# Nanobody design against a Parcubacteria DUF2147 protein

A phenylalanine, following a tryptophan and an isoleucine in a hydrophobic stretch of the target, marked the spot where the starting nanobody's CDR loops converged. The target was a DUF2147 domain-containing protein from the Parcubacteria group, and the site also included glycine-containing strands and acidic loops. All structures and changes in binding described here were computed, and none was checked by experiment.

Target sequence: MAMKRIAILLTLCLLSNSVQASDDPSEIYGFWATEDNGRIEIRPCANNVGTLCGIIHDADTDAASLKRNGHVLLEEFIYSGDRSWKKGLIHDPEGGGTYNGKLYLLDKDTVKLKGCAWIFCGSKIWTRIHEEESRMR

Starting nanobody (VHH): QVKLQESGGGLVQPGESLTLSCAVSVRISSFVAVGWYRQAPGKQREMVASIYGDGSTVYLDSVKGRFTVSRDNTKNTVKLQMNSLKPEDTAIYYCNALHFSDYGFYDYWGQGTQVTVSS

Here is the predicted structure of the unmutated complex.
């Protein structure tokens, strides 16, 4: 009984002491609402688990959303420290090209996507979708 | 629909000036960049001058010091002041606005305005 209670307390202390710092690369995984009413799943790339991928998973059922769903939007993003992923590729789902990309986890619920084409760069802010909201629409 | 409408083109003598203006149907601060491209007969379209959302500017080397791009976010207009015009500046000038969406970049173009500098 004493050993089981000590083991339970040690397990709870270990779980309590497992503080997630800003340097946890897996914190970015999950579902994100885009500025343009899209929904992206961020996860490890299936063919290179050391890198980050983003997959379109729009909740809408219109023809355009159904056509885009499953598209690899973000590919081969490399964790570069300081809550950033660099050297990534952004693949236009309409076949309009591939762009250089970076991701920044600004806080637990906010990510910034930066994309560049030639000398021009732009950015977007995506917000985390919690599990109960992942089936919107 | 985003619409871009150029004005101010024409025929001028070498060394003269022109001001091109572009009216944009939406807030120009929403674009990554706005500016001007040109295409001379038999040549590829080239960037002449662009202004970024933060107000920084980029120029084609051959127009640097002669051309000035500016914007008025209140009037939603982009202007190109063209000084010391040369016959080499003869082209159709296009207003451009560059949008960054979640899925990539998208260019909006005006219909173009002719600038002719007589030789």
């Amino acid at each position: 009984m004493a050993m089981k209670r000590i083991a339970i307390l040690l397990t709870l202390c270990l779980l309590s002491n497992s503080v997630q710092a800003s340097d946890d690369p897996s914190e970015i995984y999950g579902f994100w609402a885009t500025e343009d009413n899209g929904r992206i799943e961020i996860r490890p790339c299936a063919n290179n688990v050391g890198t980050l991928c983003g997959i379109i998973h729009d909740a809408d059922t219109d023809a355009a959303s159904l056509k885009r769903n499953g598209h690899v939007l973000l590919e081969e993003f490399i964790y570069s420290g300081d809550r950033s992923w660099k050297k990534g590729l952004i693949h236009d789902p309409e076949g309009g090209g591939t762009y250089n990309g970076k991701l920044y986890l600004l806080d637990k619920d906010t990510v910034k996507l930066k994309g560049c084409a030639w000398i021009f760069c732009g950015s977007k802010i995506w917000t985390r979708i919690h599990e109960e909201e992942s089936r919107m629409r | 629909q985003v619409k871009l409408q150029e004005s101010g083109g024409g025929l001028v003598q070498p060394g003269e000036s022109l001001t091109l203006s572009c009216a944009v149907s939406v807030r120009i601060s929403s674009f990554v960049a706005v500016g001007w491209y040109r295409q001379a007969p038999g040549k590829q379209r080239e960037m002449v001058a662009s202004i970024y959302g933060d107000g920084s500017t980029v120029y084609l080397d051959s127009v640097k010091g002669r051309f000035t791009v500016s914007r008025d976010n209140t009037k939603n207009t982009v202007k190109l002041q063209m000084n010391s015009l040369k016959p080499e500046d003869t082209a159709i000038y296009y207003c451009n606005a560059l949008h960054f969406s979640d899925y990539g970049f998208y260019d909006y173009w005006g219909q173009g305005t002719q600038v002719t500098v007589s030789s």

Residues were numbered sequentially along each chain, not by an antibody scheme. Each step made one substitution in the parent sequence, meaning the best binder design up to that point.

## Step 1. Leu98→Arg

The binder's Leu98, in CDR3, rested against the target's Phe120 and was changed to arginine. The variant ranked lower in the prediction and was dropped. It could not be placed reliably on the target, so its contacts were unknown. A long, charged side chain probably suited this hydrophobic spot less well than leucine.

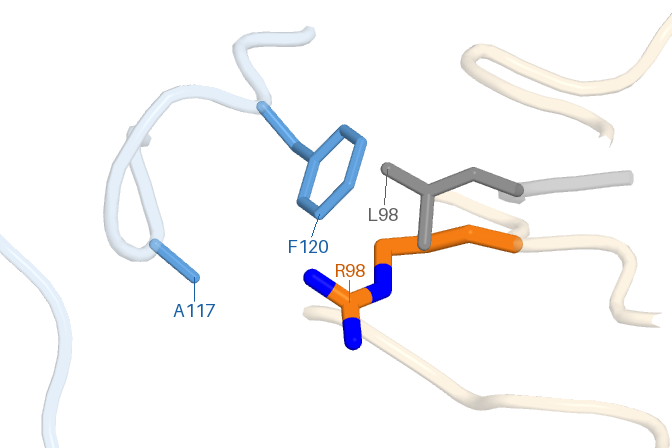
Leu98→Arg, with the old side chain in gray, the new one in orange and the target's Ala117 and Phe120 in blue. Here and below, any dashes link polar atoms that lie close in one sampled model; the text counts only contacts that most of the models share.

## Step 2. Asp102→Leu

Leucine replaced CDR3 Asp102, which hydrogen-bonded to the target's Thr34, Trp126 and Asp36 backbone, despite lying near the like charge of Asp36. Predicted affinity fell sharply, and aspartate stayed. No dependable model of the complex emerged. Leucine is similar in size but its side chain cannot form hydrogen bonds, so the loss of that polar network was the likely cause.

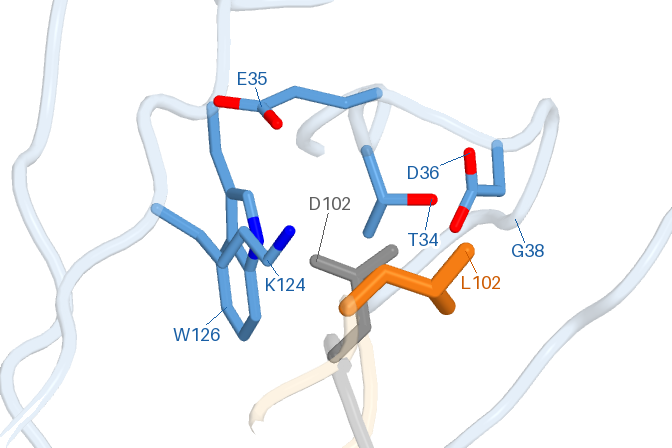
Asp102→Leu among the target's Thr34, Glu35, Asp36 and Trp126.

## Step 3. Ala33→Gly

Ala33 in CDR1, which touched the target's Phe120, was trimmed to glycine. This design was expected to be a weaker binder and was set aside. Its position on the target was uncertain. Removing the methyl group may have cost a small hydrophobic contact while also loosening the backbone.

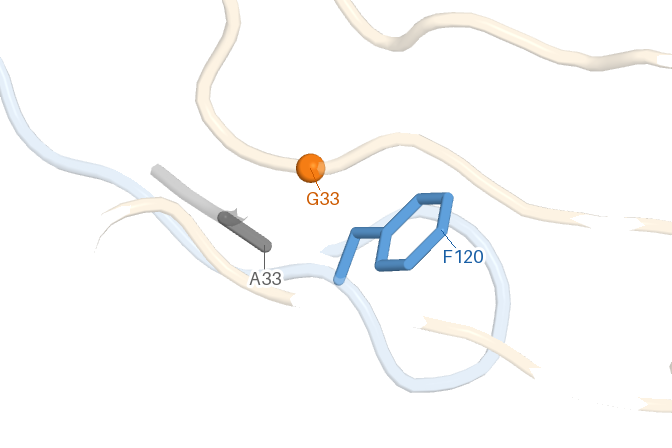
Ala33→Gly beside the target's Phe120.

## Step 4. Phe100→Thr

The binder's Phe100, in CDR3, lay across the target's Gly115, Gly122, Ser123 and Lys124, and its backbone hydrogen-bonded to that lysine. With threonine in its place, the design came out behind in the prediction and was not kept. The modelling gave no clear binding arrangement. Glycines leave a strand's backbone exposed, and a broad ring plausibly covered that surface better than a short, branched side chain could.

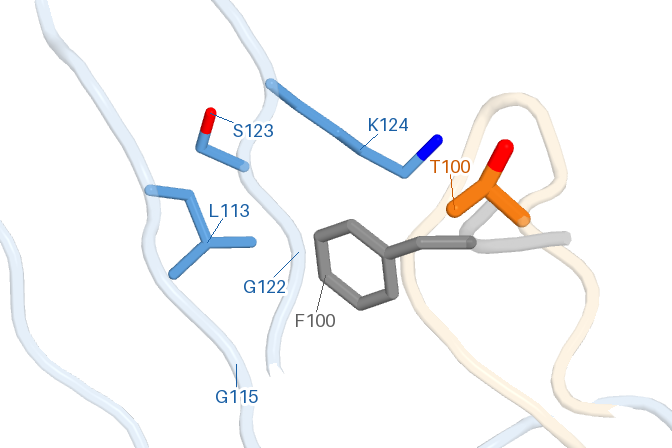
Phe100→Thr with the target's Gly115, Gly122, Ser123 and Lys124.

## Step 5. Phe105→Met

Methionine was substituted for CDR3 Phe105, which nestled among the target's Tyr99, Gly115, Cys116, Ala117, Phe120 and Cys121. Predicted affinity fell, leaving the parent sequence unchanged. The new complex was too uncertain for contacts to be read. Methionine is also hydrophobic, so the loss suggested that the ring's shape and rigidity mattered as well.

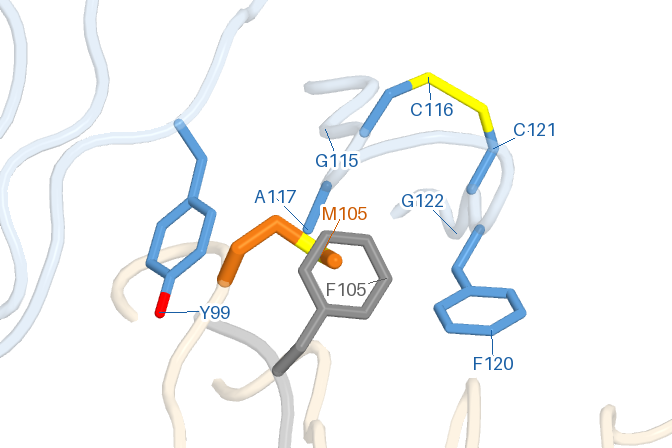
Phe105→Met with the target's Tyr99, Gly115, Cys116, Ala117 and Phe120.

## Step 6. Tyr106→Thr

Tyr106 in CDR3 had no consistent contact with the target and was changed to threonine. The variant scored above the parent sequence in the prediction and took its place. Threonine made no lasting contact either, and the neighbouring binder residue Phe105 lost its contact with the target's Cys121. The contacts did not explain the gain, although an effect on loop conformation was possible.

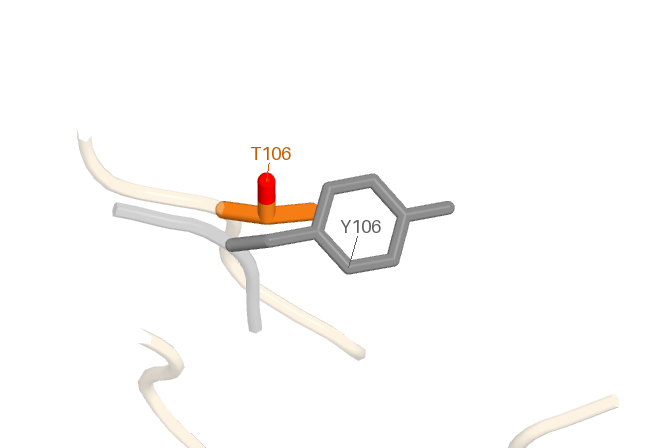
Tyr106→Thr, with no target residue near enough to be drawn.

## Step 7. Ala33→Trp

The binder's Ala33, next to the target's Phe120, was enlarged to tryptophan. The result was expected to be a much weaker binder, so alanine was retained. No trustworthy placement was found, probably because the indole ring needed more room than was available. Together with the glycine result, this suggested that a methyl group was about the right size in this arrangement.

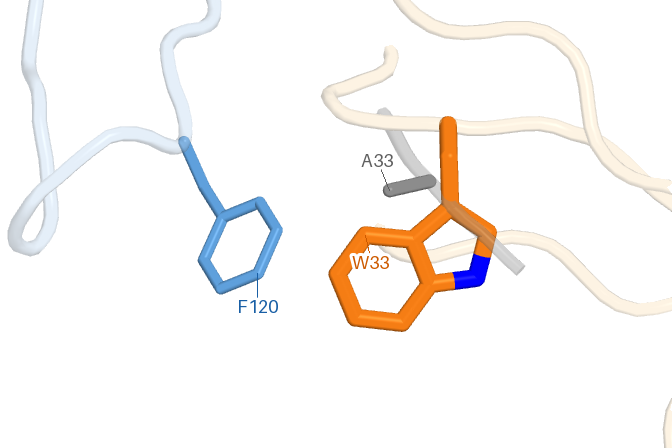
Ala33→Trp next to the target's Phe120.

## Step 8. Phe100→Val

Valine took the place of the binder's Phe100, which covered the target's Gly115 and the strand from Gly122 to Lys124. The design ranked far lower in the prediction and was discarded. Its binding geometry remained unresolved. Valine is a nonpolar counterpart of threonine, so hydrophobicity alone appeared unable to replace the reach and flat face of phenylalanine.

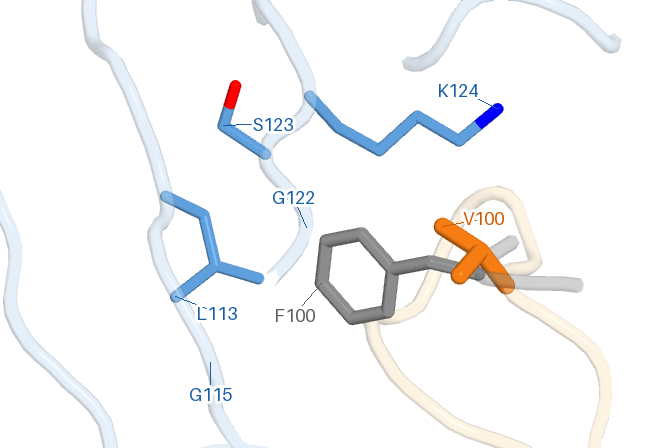
Phe100→Val near the target's Leu113, Gly115, Gly122 and Lys124.

## Step 9. Phe105→Tyr

The binder's Phe105 sat against the target's Tyr99, Gly115, Cys116 and Ala117, with a backbone hydrogen bond to Tyr99. Changing it to tyrosine added a hydroxyl to the ring. Predicted affinity fell steeply, and phenylalanine stayed. The variant had no reliable bound structure. The tip of the ring may have lacked either space or a hydrogen-bonding partner for the hydroxyl.

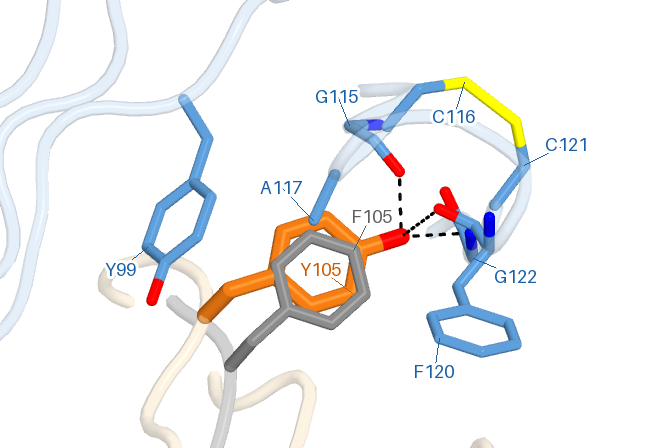
Phe105→Tyr among the target's Tyr99, Gly115, Cys116 and Ala117.

## Step 10. Asp107→Ser

Serine replaced CDR3 Asp107, which made no persistent contact with the target. This variant came out ahead in the prediction and became the parent sequence, now carrying Thr106 and Ser107. The serine also had no steady partner, so direct contacts offered no explanation. Removing a negative charge may have eased repulsion from the target loop bearing Asp92 and Glu94.

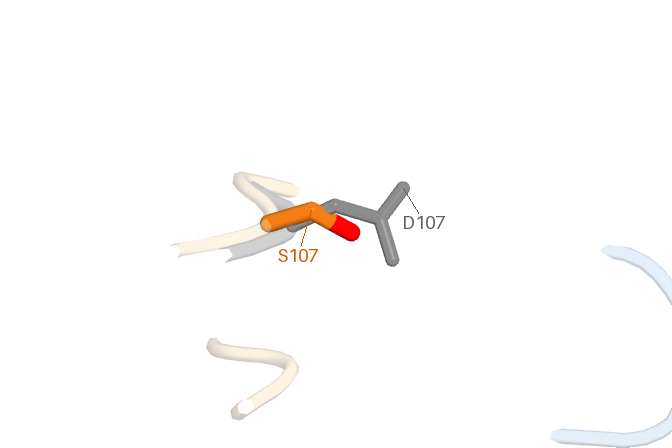
Asp107→Ser, with no target residue within drawing range.

## Step 11. Phe105→Ala

The binder's Phe105, in contact with the target's Tyr99 and Gly115 to Ala117, was shortened to alanine. In the prediction it scored far below the parent sequence, which was kept. The model did not settle on a bound position. A methyl group presumably left most of the ring's space unfilled.

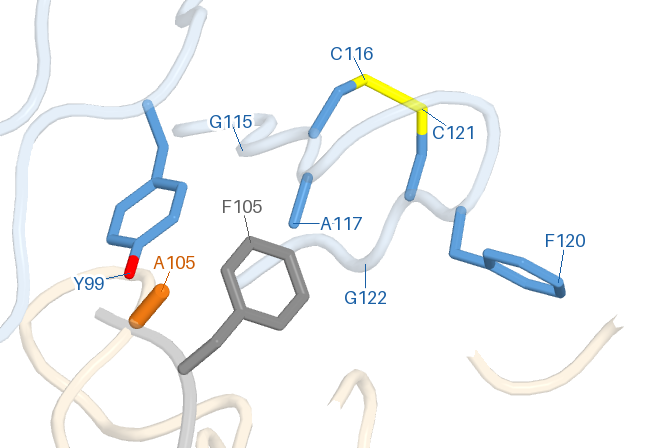
Phe105→Ala with the target's Tyr99, Gly115, Ala117 and Phe120.

## Step 12. Val32→Asn

Val32 in CDR1 only grazed the target's Phe120, Cys121 and Gly122, and was changed to asparagine. The variant came out far behind in the prediction and was rejected.

Asn32 lay against the target's Phe120, and the nanobody shifted. The binder's Leu98 met the target's Tyr99, and its Thr106 met the target's Asp92 and Glu94. However, binder residues Ala33 and Ser50 left Phe120, and the binder's Tyr52 lost its hydrogen bond to the target's Ile119 backbone. A polar amide beside this hydrophobic stretch may have unsettled the fit of CDR1 and CDR2.

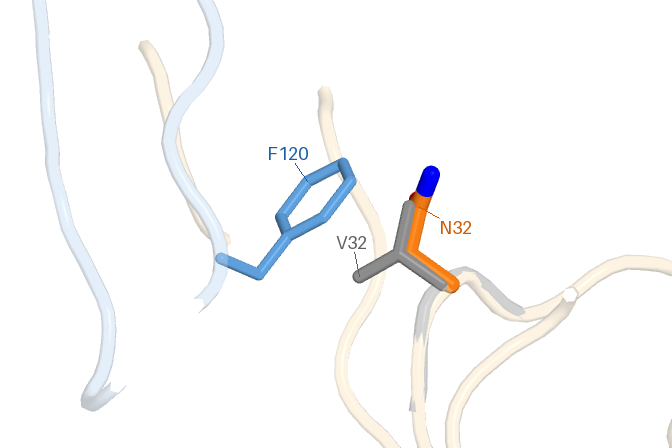
Val32→Asn beside the target's Phe120, with the old binder laid onto the new pose.

## Step 13. Ser101→Leu

Leucine was substituted for CDR3 Ser101, which brushed the target's Asp36 and Lys124. A large fall in predicted affinity followed, and serine was kept.

Leu101 made only glancing contact with Lys124. Elsewhere, the binder's Val32 gained contact with the target's Phe120 and Cys121, but its Met47 and Ser50 parted from the target's Trp118 and Phe120, respectively. The hydrogen bond from binder Tyr52 to target Ile119 also disappeared. The extra bulk seemed to disturb other contacts while adding little of its own.

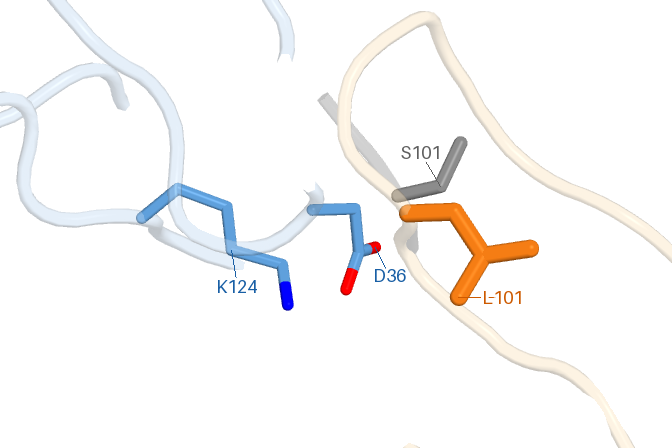
Ser101→Leu with the target's Asp36 and Lys124.

## Step 14. Phe105→Ile

The binder's Phe105, set against the target's Tyr99, Gly115, Cys116 and Ala117, was changed to isoleucine. The prediction ranked this design lower, and it was not carried forward.

Isoleucine touched the same target residues, but other contacts rearranged. Binder Phe100 traded the target's Gly115 and Ser123 for Cys121, and binder Tyr52 lost its hydrogen bond to target Ile119. The binder's Asp102 gained a backbone hydrogen bond to target Trp126, and its Tyr103 reached target Thr34. A branched aliphatic side chain could apparently occupy the site without reproducing the ring's fit.

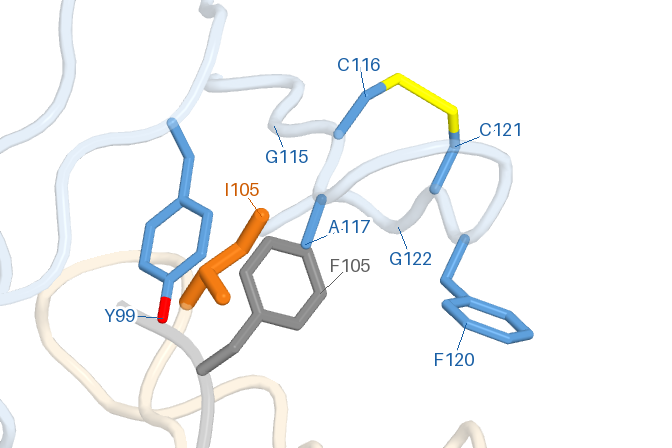
Phe105→Ile among the target's Tyr99, Gly115, Cys116 and Ala117.

## Step 15. Gly104→Asp

Gly104 in CDR3, in faint contact with the target's Tyr99, was replaced by aspartate. The design was expected to be a far weaker binder, and the parent sequence stood. No convincing complex was obtained. The carboxylate may have been repelled by the target's nearby Asp92, or been poorly solvated against a hydrophobic surface.

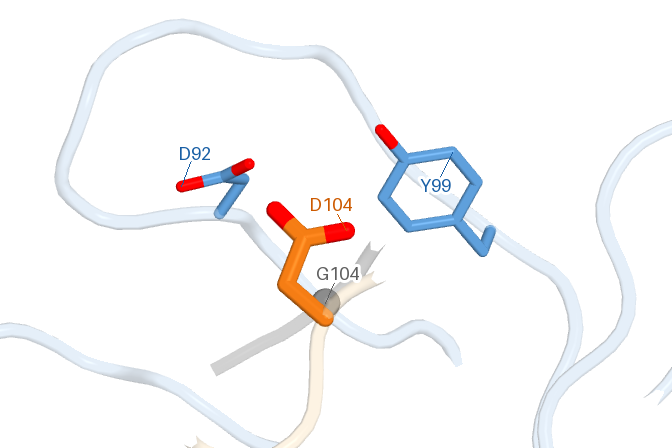
Gly104→Asp near the target's Asp92 and Tyr99, with the variant laid onto the earlier design's pose.

## Step 16. Gly104→Pro

The binder's Gly104, lightly touching the target's Tyr99, was replaced by proline. Predicted affinity rose sharply, and this became the parent sequence, with Pro104 joining Thr106 and Ser107.

Pro104 pressed against the target's Ile90 and Leu113, and the nanobody moved to a different pose. Its Val32 settled onto the target's Phe120, while framework Tyr37 contacted the target's Gly96 and hydrogen-bonded to the Gly97 backbone. Binder residues Ala33 and Ser50 left Phe120, and binder Met47 left the target's Trp118. Proline probably both supplied a nonpolar contact and stiffened CDR3, though these effects could not be separated. Some of the same contacts had been lost in steps 12 and 13, so their loss alone did not determine the outcome.

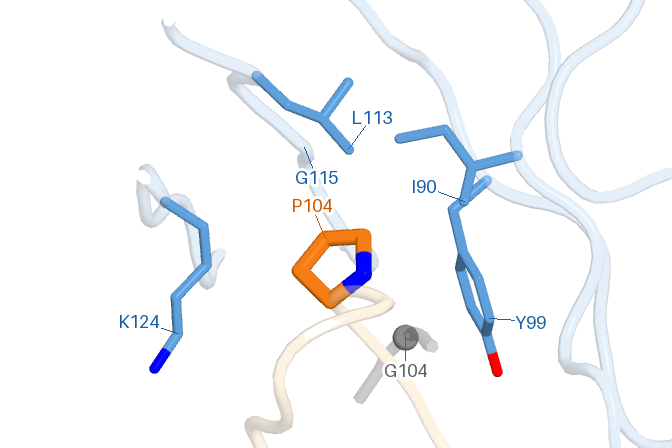
Gly104→Pro with the target's Ile90, Tyr99 and Leu113.

## Step 17. Thr106→Ile

The binder's Thr106, which now lay against the target's Glu94, was changed to isoleucine. The two designs ranked about level in the prediction, and threonine was retained.

Ile106 touched the target's Pro93 as well as Glu94, and binder Phe100 regained contact with target Ser123. The binder's Asp102 gained a hydrogen bond to the target's Gly38 backbone and drew away from its Glu35. Position 106 seemed to accept either a polar or a nonpolar branched side chain, and the added contacts brought no clear benefit.

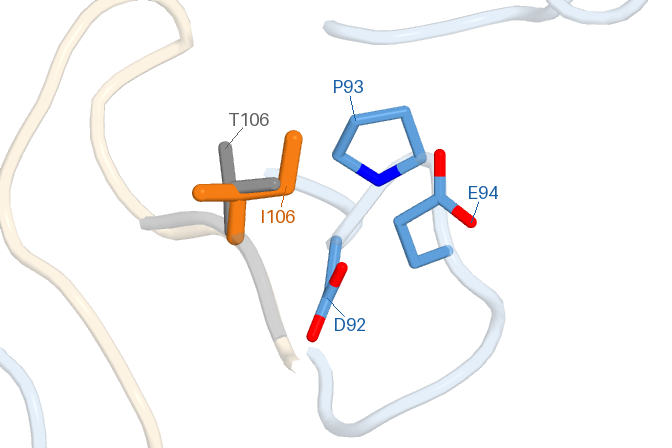
Thr106→Ile beside the target's Asp92, Pro93 and Glu94.

## Step 18. Asp102→Asn

The binder's Asp102 hydrogen-bonded to the target's Thr34 and the backbone of Glu35 and Asp36, close to both acidic side chains, while its own backbone bonded to the target's Trp126. It was changed to its neutral counterpart, asparagine. The variant scored below the parent sequence in the prediction, so aspartate remained.

Asn102 kept the bonds to Thr34 and the Asp36 backbone but lost those to Glu35 and Trp126. Binder Phe100 gained contact with target Ser123, and binder Tyr103 hydrogen-bonded to target Arg68. A carboxylate accepts hydrogen bonds well from backbone amides, which probably outweighed the repulsion from the nearby acids.

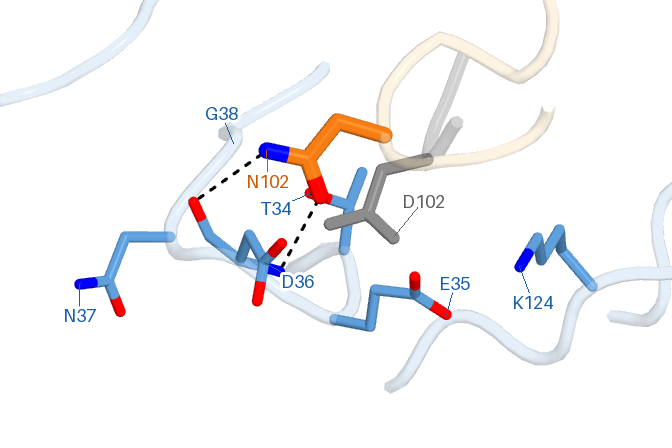
Asp102→Asn among the target's Thr34, Glu35, Asp36 and Asn37.

## The final design

The best design came from step 16 and combined Gly104→Pro, Tyr106→Thr and Asp107→Ser. It ranked far higher than the starting nanobody in the prediction, and its interface was modelled with confidence.

Final sequence: QVKLQESGGGLVQPGESLTLSCAVSVRISSFVAVGWYRQAPGKQREMVASIYGDGSTVYLDSVKGRFTVSRDNTKNTVKLQMNSLKPEDTAIYYCNALHFSDYPFTSYWGQGTQVTVSS

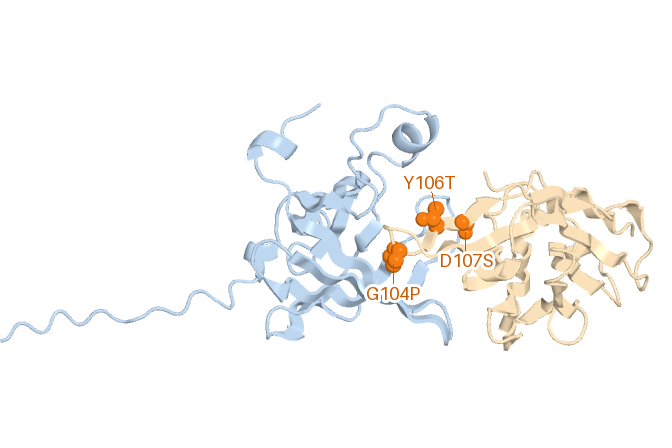
The whole final complex, with the target in pale blue, the binder in pale orange and the side chains from Gly104→Pro, Tyr106→Thr and Asp107→Ser as orange spheres.

## What this target wanted from a binder

The predictions favored a CDR3 with phenylalanine at binder positions 100 and 105, covering the target's strands around Gly115, Phe120 and Gly122. They favored aspartate at 102 for hydrogen bonds to the target's Thr34 to Asp36 segment, and proline at 104 against the target's Ile90 and Leu113. Threonine or isoleucine served at 106. Serine was preferred to aspartate at 107, and in the final model it hydrogen-bonded to the target's Asp92.

Other binder residues contributed contacts but were never varied. Tyr103 met the target's Ile40, Ile56, Leu73 and Pro93, CDR2 covered the target's Trp118 and Ile119, and framework Tyr37 and Trp109 engaged the target loop from Glu94 to Gly97.

The predictions disfavored leucine or asparagine at binder position 102. In tests made before the pose changed at step 16, they also disfavored short branched residues at 100, every replacement tried at 105, a charge from Arg98 or Asp104, leucine at 101, asparagine at 32, and glycine or tryptophan at 33. Overall, they favored plain aromatic rings and a proline on the target's nonpolar surfaces, with a carboxylate placed where the target's backbone could hydrogen-bond to it.